# Shaping a minibinder against the enamine deaminase RidA

The target is RidA, a YjgF/YER057c/UK114 family protein from Micrococcales: MSAGVRRVPEESNGALSSSVTVIGETAYTTVIPLDAEGRLVEGITAQSEAVIDALEVDLAAVGAGLADIAHLTIYLRDLAEHRPAFNEVYARRFGDRVPVRCAVGVAELARPTMLVELTAIAAVPRG

The starting design is a minibinder of 65 residues: EYYIFRFRDKNGPRAVAFRIRDGKVTVSASSRIVLRLALEKLRKEKDKSELVKLAIEFLEKILKE

Here is the predicted structure of the unmutated complex.
Amino acid sequence: MSAGVRRVPEESNGALSSSVTVIGETAYTTVIPLDAEGRLVEGITAQSEAVIDALEVDLAAVGAGLADIAHLTIYLRDLAEHRPAFNEVYARRFGDRVPVRCAVGVAELARPTMLVELTAIAAVPRG
Amino acid sequence: EYYIFRFRDKNGPRAVAFRIRDGKVTVSASSRIVLRLALEKLRKEKDKSELVKLAIEFLEKILKE
């Protein structure tokens, strides 16, 4: 029986969101396209790589990978313009083990040049 | 090519990923703090493999240490 929400990190230290949360055997994470220095990468292809990299490393912390994602929500600015480049990166990174997914166009994201943000629900492997 | 270093600290499990993309190494973690913690852990390895040595080198470059 799960004991409620587990958070990674366990304490926020002033951050407004956890990197990953887990309820039972299910992980939740949301990612934005930052580089290793915390800077927003520029352009849809680079941002698509960065958000998928971020998903992968967040899930790796709890023993999961991209293939464990059950549901992916994709937020894109200027959907018609940016979806083809995002899909190209996505197809290469996910291969044949794809989640249920939903792609929607949004008017704004948290930073002026941010073009993509992802939210994922993933299975955490047993033991 | 792809290498994940997983470890634990006082705030729970962590991961850092090293990837080769377009002939360049890309490093990912949930925060810059996790990169520093990973570097500290890797530096303490007694018998460092060549992969660990490379990981240390890249982390030092990213953190400018």

The site centres on a target helix that runs from an acidic stretch (Glu49, Asp53 and Glu56, with Arg93 nearby) into a nonpolar patch (Val57, Ala60 and Ala61). It is flanked by the target's N-terminal segment, Val8 to Glu11, and by a target loop bearing Ala36 and Glu37.

The binder lays three strands against this helix. Its Arg19 and Arg21 face the acids, while its Ile4, Ala15, Ala17 and Ser28 cover the nonpolar patch. Its Asn11 and Pro13 meet the N-terminal segment, and its Leu35 reaches the loop.

All the structures and binding effects described here are computed predictions, and none has been measured. Each design is compared with the parent sequence, meaning the best one so far. Below, residues belong to the binder unless identified as the target's.

## The face of the target helix

The first design has glutamate in place of Arg21 and asparagine in place of Leu35. By the model, it is far less likely to bind. In the parent, Arg21 on the second strand forms salt bridges with target Glu49 and Asp53, and Leu35 in the first helix rests against target Ala36. The variant has no reliable bound structure. An acid facing two acids is a plausible cause, though the loss of a nonpolar side chain at position 35 may contribute.

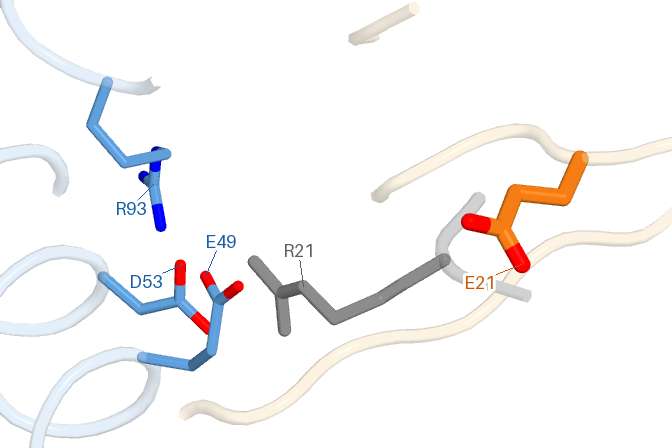
Glutamate (orange) in place of Arg21 (gray), overlaid on the parent's pose, with target Glu49, Asp53 and Arg93 in blue. These views use one predicted model apiece and draw its polar contacts as dashes; a bond that most other predictions lack is treated as absent in the text.

With methionine in place of Ala17, the design is more likely to bind, by the model, and becomes the parent sequence. Alanine on the second strand touches only target Val57, whereas methionine also lies against target Glu56. Its long, flexible side chain probably covers enough extra surface to offset two losses of packing, Ile4 against target Ala60 and Arg19 against target Asp53.

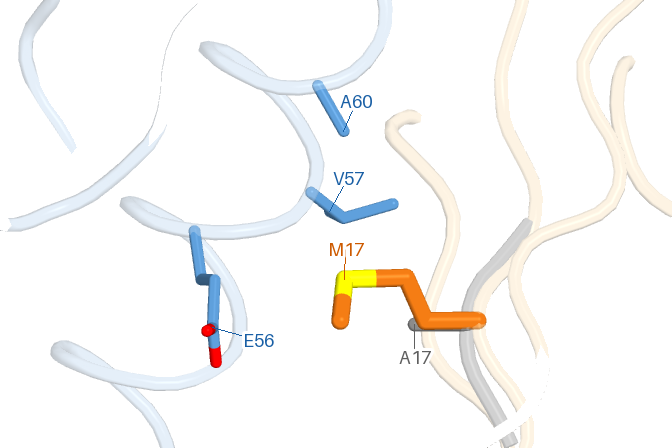
Methionine in place of Ala17, with target Glu56, Val57 and Ala60.

Serine in place of Arg19, together with alanine in place of Leu35, makes binding far less likely in the model. Arg19 on the second strand pairs with both target Asp53 and Glu56, and Leu35 covers target Ala36. The variant cannot be placed with confidence. Serine lacks the charge and reach for those salt bridges, but either shortened side chain could be responsible.

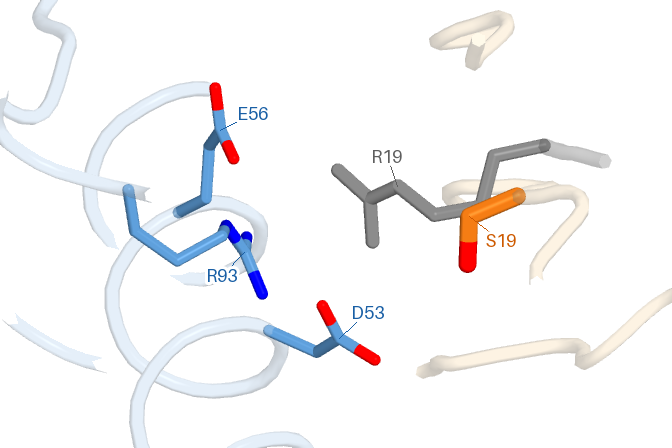
Serine in place of Arg19, with target Asp53, Glu56 and Arg93.

## The binder's sheet and its loops

A design with phenylalanine in place of Pro13 is less likely to bind, by the model. Proline, early in the second strand, fits against target Val8. Phenylalanine only grazes target Val8 and Ala61, although Ile4 regains its contact with target Ala60. The larger ring apparently cannot settle where the compact one does, so added size brings no added packing at this position.

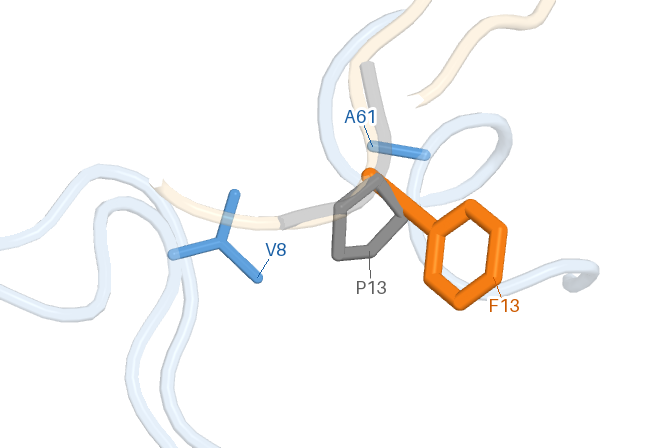
Phenylalanine in place of Pro13, with target Val8 and Ala61.

Next come arginine in place of Lys10 and lysine in place of Ala29, and the model finds binding far less likely. Both original residues lie in loops, Lys10 brushing target Glu10 and Ala29 brushing target Val57. No dependable complex emerges. The first change conserves charge, so suspicion falls on the second, which puts a long, charged side chain beside a nonpolar surface.

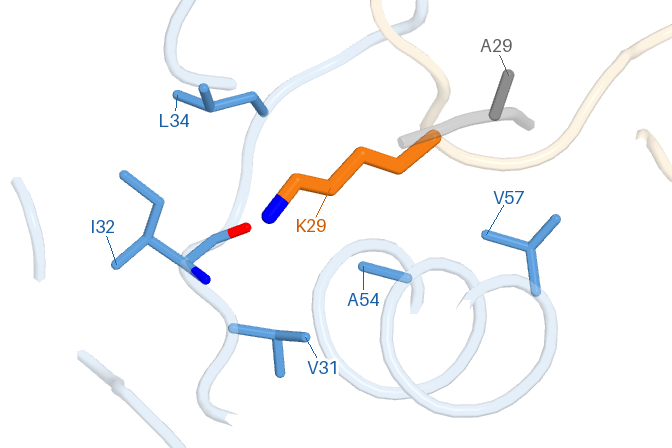
Lysine in place of Ala29, overlaid on the parent's pose, with target Val31, Ile32, Leu34, Ala54 and Val57.

Tyrosine in place of Arg6 and arginine in place of Asn11 give a design predicted to be far less likely to bind. Arg6 on the first strand donates a hydrogen bond to the backbone of target Ala60. In the following loop, Asn11 lies against target Pro9 and shares a backbone hydrogen bond with target Glu10. The new side chains may disturb either attachment, but the variant's position is too uncertain to show which.

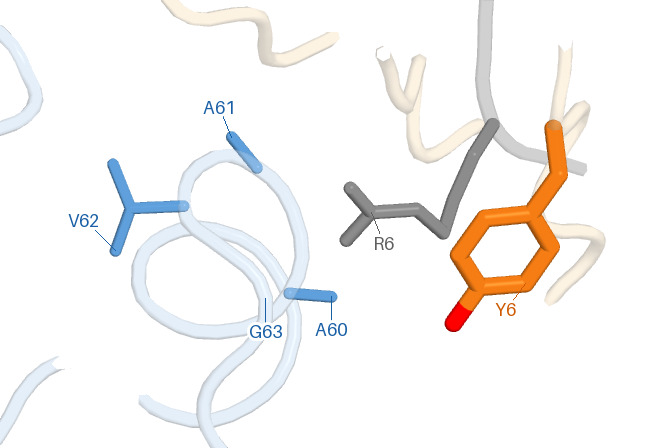
Tyrosine in place of Arg6, with target Ala60, Ala61, Val62 and Gly63.

With valine in place of Met17, binding is far less likely, by the model. Valine keeps the contact with target Val57 but loses target Glu56, and Ser28 also parts from target Val57. Arg14 gains a hydrogen bond to the backbone of target Pro9 and a salt bridge with target Glu11, without making up the difference. Shortness alone is an incomplete explanation, since alanine is shorter still. Valine's branching next to the backbone may alter how the sheet sits.

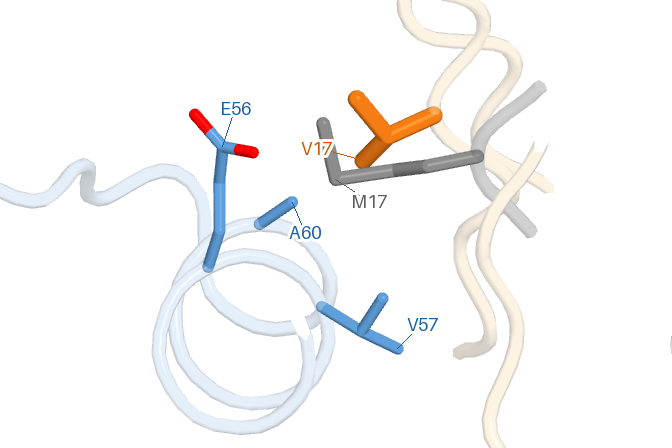
Valine in place of Met17, with target Glu56, Val57 and Ala60.

## The binder's first helix and the centre of the site

The next design carries glutamate in place of Ile33 and methionine in place of Leu35. The model rates it more likely to bind, and both changes join Met17 in the parent sequence. Position 33 has no stable contact with the target before or after, and methionine rests on target Ala36 as leucine does.

The gains appear elsewhere: Arg32 forms a hydrogen bond to the backbone of target Ala36, Met17 extends to target Asp53, and Ile4 meets target Ala60. This suggests a small resettling of the binder, which cannot be credited to either change alone.

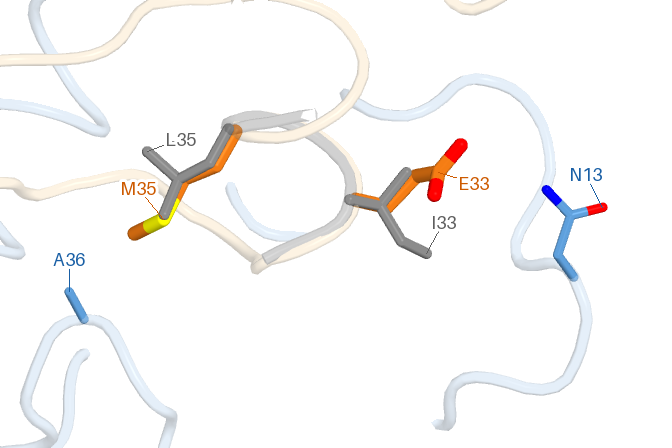
Methionine in place of Leu35 and glutamate in place of Ile33, with target Asn13 and Ala36.

Glutamine in place of Arg21, with alanine in place of Ser30, leaves the design far less likely to bind in the model. Arg21 pairs with target Glu49 and Asp53, while the loop residue Ser30 only skims target Ser19, Val57 and Asp58. The variant finds no convincing placement. Glutamine can form hydrogen bonds but not salt bridges, so the lost charge is a reasonable explanation, though the serine hydroxyl may also matter.

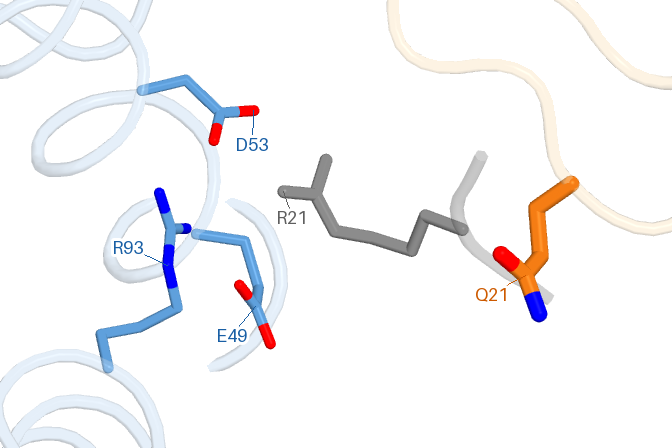
Glutamine in place of Arg21, overlaid on the parent's pose, with target Glu49, Asp53 and Arg93.

On the third strand, arginine in place of Thr26 and isoleucine in place of Ser28 make predicted binding far less likely. Thr26 lies just within reach of target Asp53, and Ser28 sits against target Val57. Arginine near an acid and isoleucine near a valine are sensible chemical matches, yet no reliable complex results. There may be too little room between strand and helix for the larger side chains.

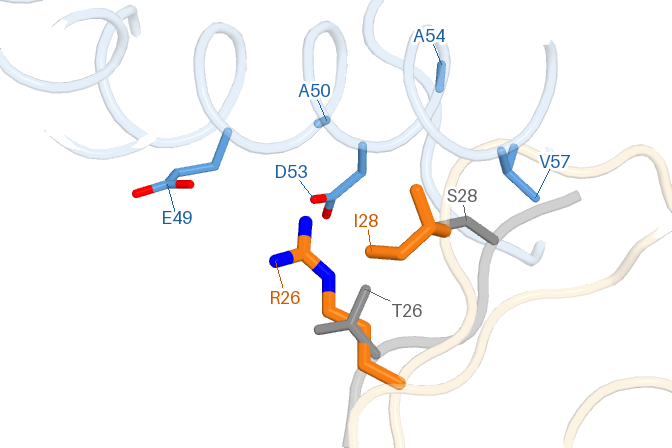
Isoleucine in place of Ser28 and arginine in place of Thr26, overlaid on the parent's pose, with target Glu49, Ala50, Asp53, Ala54 and Val57.

A design with aspartate in place of Met17 is far less likely to bind, by the model. Methionine spans target Asp53, Glu56 and Val57, whereas the aspartate variant has no well-defined bound position. The change probably costs twice, removing nonpolar cover from the target's valine and bringing a negative charge close to two others.

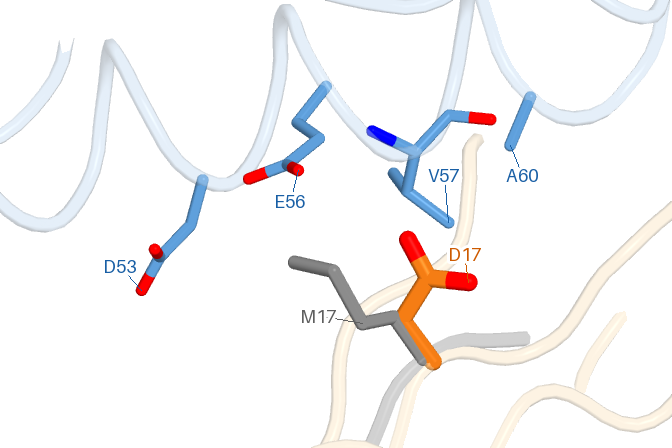
Aspartate in place of Met17, overlaid on the parent's pose, with target Asp53, Glu56, Val57 and Ala60.

## Around the target's N-terminal segment

Valine in place of Pro13 makes binding far less likely, according to the model. Proline's contact with target Val8 gives way to a valine contact with target Ala61. Since both valine and phenylalanine fall short, nonpolar character seems insufficient here. Proline's ring restricts the backbone and may hold the adjoining loop in a suitable shape.

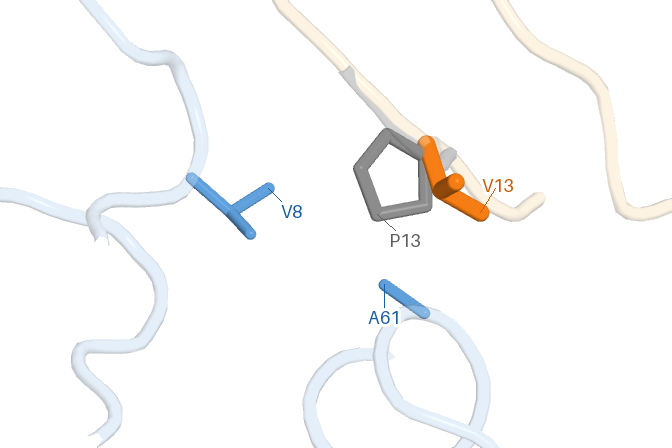
Valine in place of Pro13, with target Val8 and Ala61.

With threonine in place of Asn11 and asparagine in place of Arg19, the model judges the design far less likely to bind. Threonine retains the backbone hydrogen bond with target Glu10 but loses the packing against target Pro9. Asparagine scarcely reaches target Asp53 and Arg93, and the salt bridges to target Asp53 and Glu56 disappear. Arg21 also comes near the like-charged target Arg92. The missing salt bridges are a likely cause, although both changes give up contacts.

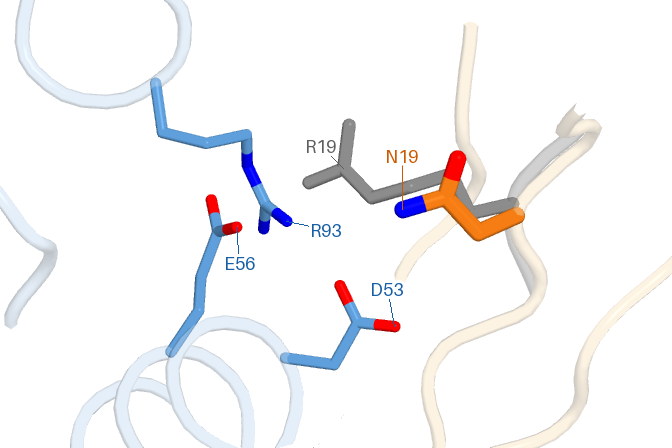
Asparagine in place of Arg19, with target Asp53, Glu56 and Arg93.

Another design combines leucine in place of Arg14 with histidine in place of Ile62. It is far less likely to bind, by the model. Arg14 on the second strand makes only glancing contact with target Val8, Pro9 and Ala61, while Ile62 in the second helix rests on target Ala36. The variant has no trustworthy placement. The more polar histidine may suit that alanine poorly, but its effect cannot be separated from the loss of the arginine.

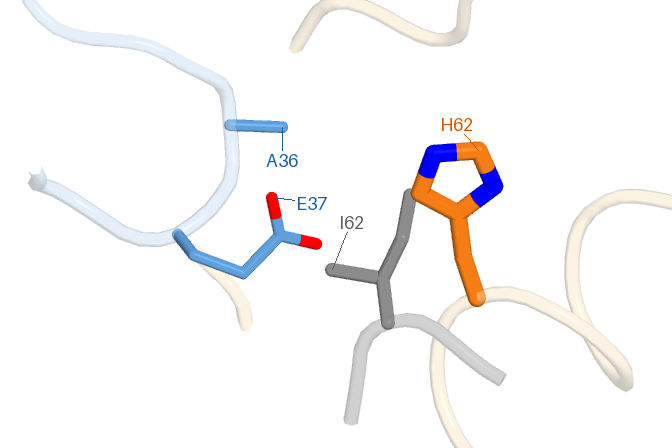
Histidine in place of Ile62, with target Ala36 and Glu37.

Leucine in place of Arg6 and tyrosine in place of Arg14 yield a design modelled as far less likely to bind. Leucine touches target Ala60 but cannot supply arginine's hydrogen bond to its backbone, and tyrosine merely brushes target Ala61. Tyr2 and Ile4 gain contacts with target Glu56, but Arg19 loses its salt bridge to that residue, and Ala15 leaves target Ala60 and Ala61. The sheet seems to trade contacts on its second strand for less useful ones on its first.

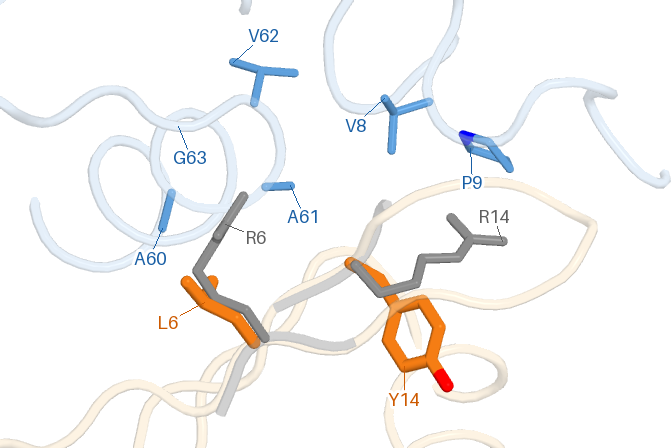
Leucine in place of Arg6 and tyrosine in place of Arg14, with target Val8, Pro9 and Ala60 to Gly63.

Lysine in place of Tyr2 and methionine in place of Asn11 give a design that is more likely to bind, by the model, and both enter the parent sequence. On the first strand, tyrosine's faint contact with target Glu56 becomes a lysine salt bridge. Methionine keeps the packing against target Pro9 and the backbone hydrogen bond with target Glu10, and adds packing against target Glu11. Better charge pairing, wider coverage or both may account for the gain.

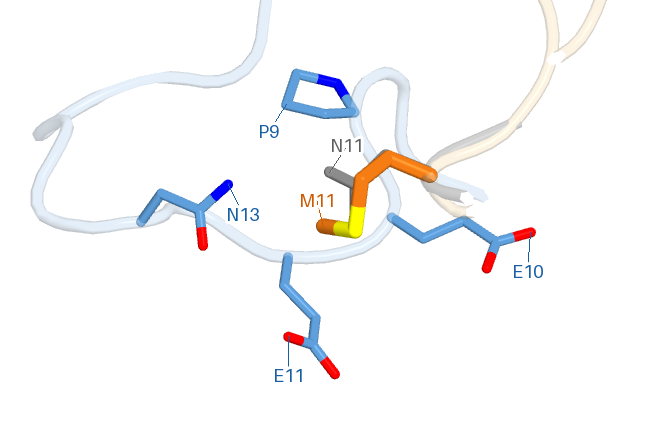
Methionine in place of Asn11, with target Pro9, Glu10, Glu11 and Asn13.

## The third strand and the flanking contacts

With alanine in place of Ser28 and serine in place of Ala29, predicted binding is far less likely. Position 28 loses its packing against target Val57 and only grazes target Ala36, while position 29 stays in marginal contact with target Val57 and now Asp53. Farther away, Arg19 loses its salt bridge with target Glu56, and Arg21 separates from target Glu49. Moving a hydroxyl by one residue may be enough to shift the sheet along the helix.

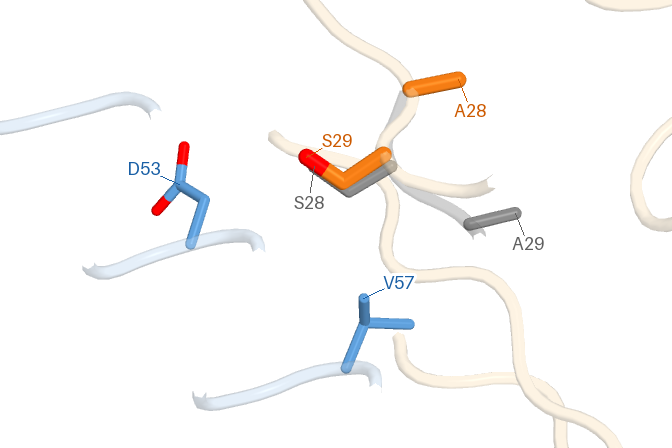
Alanine in place of Ser28 and serine in place of Ala29, with target Asp53 and Val57.

Lysine in place of Arg19, paired with methionine in place of Ile62, makes the design less likely to bind in the model. Methionine preserves the contact with target Ala36. Lysine keeps the salt bridge with target Asp53 but not Glu56, and Arg21 loses its bridges to target Glu49 and Asp53, although Lys2 gains packing against target Glu56. Charge alone appears insufficient, perhaps because arginine's broad guanidinium group spans two acids more readily.

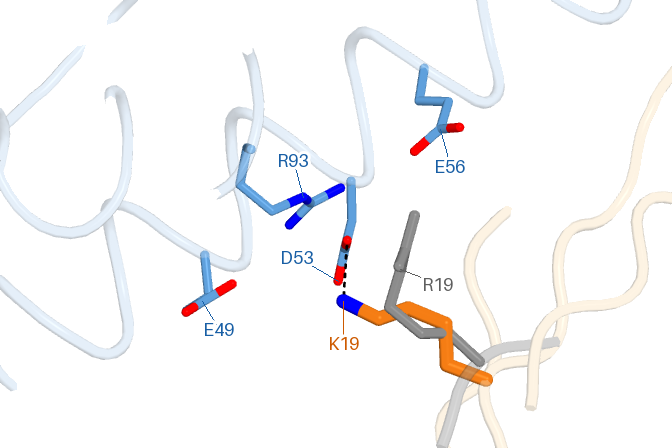
Lysine in place of Arg19, with target Glu49, Asp53, Glu56 and Arg93.

A design with serine in place of Met11 and lysine in place of Ile62 is far less likely to bind, by the model. Serine still touches target Pro9 but loses the packing against target Glu11 and the backbone bond with target Glu10. Lysine leaves target Ala36 and hardly reaches target Glu37. Arg32 exchanges its hydrogen bond to target Ala36 for a salt bridge with target Glu37, Ser31 meets target Glu11, and Arg19 approaches target Arg92. The new contacts apparently cannot repay losses on both flanks.

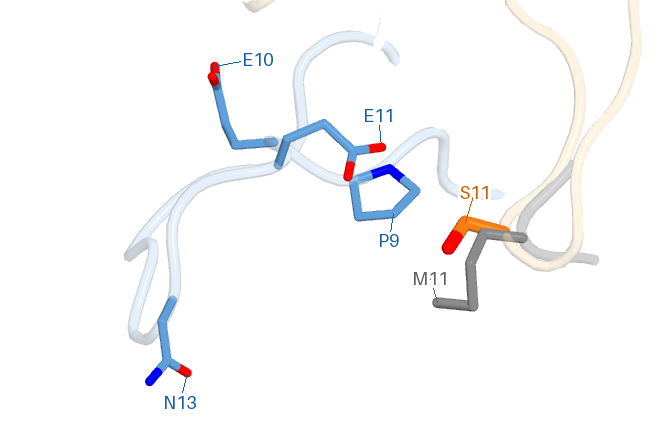
Serine in place of Met11, with target Pro9, Glu10, Glu11 and Asn13.

## The interface as a whole

The best design carries Lys2, Met11, Met17, Glu33 and Met35, and the model finds it far more likely to bind than the starting design, with a confidently predicted interface.

Its sequence is: EKYIFRFRDKMGPRAVMFRIRDGKVTVSASSREVMRLALEKLRKEKDKSELVKLAIEFLEKILKE

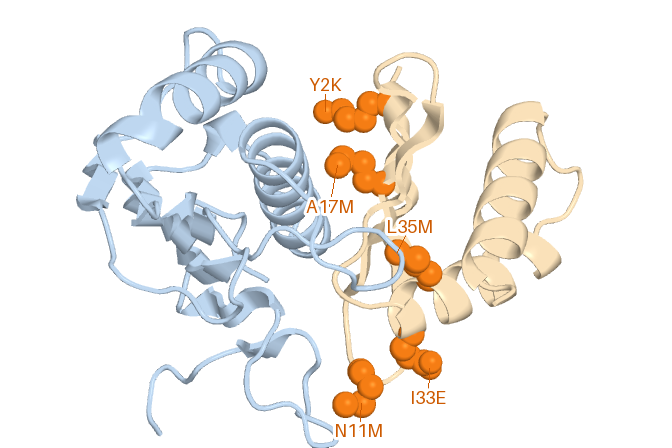
The final complex, with the target pale blue, the binder pale orange and the side chains that differ from the start as orange spheres.

The predictions favor a binder that meets the target's acidic stretch with positive charges: Lys2 for target Glu56, Arg19 for target Asp53 and Glu56, and Arg21 for target Glu49 and Asp53. Over the nonpolar patch they favor a flexible methionine at position 17, supported by Ile4 and the small Ala15 and Ser28, with Arg6 bonding to the backbone of target Ala60.

On the flanks, the preferred arrangement sets Pro13 and Met11 against the target's N-terminal segment and keeps the backbone hydrogen bond to target Glu10. It surrounds target Ala36 with nonpolar side chains at positions 35 and 62 and a hydrogen bond from Arg32.

Single changes argue most directly against valine or aspartate at position 17 and phenylalanine or valine at position 13. With less certainty, because the changes come in pairs, the predictions also disfavor replacing the arginines at 6, 19 and 21, adding bulk at 26, 28 and 29, and putting polar side chains at 35 or 62.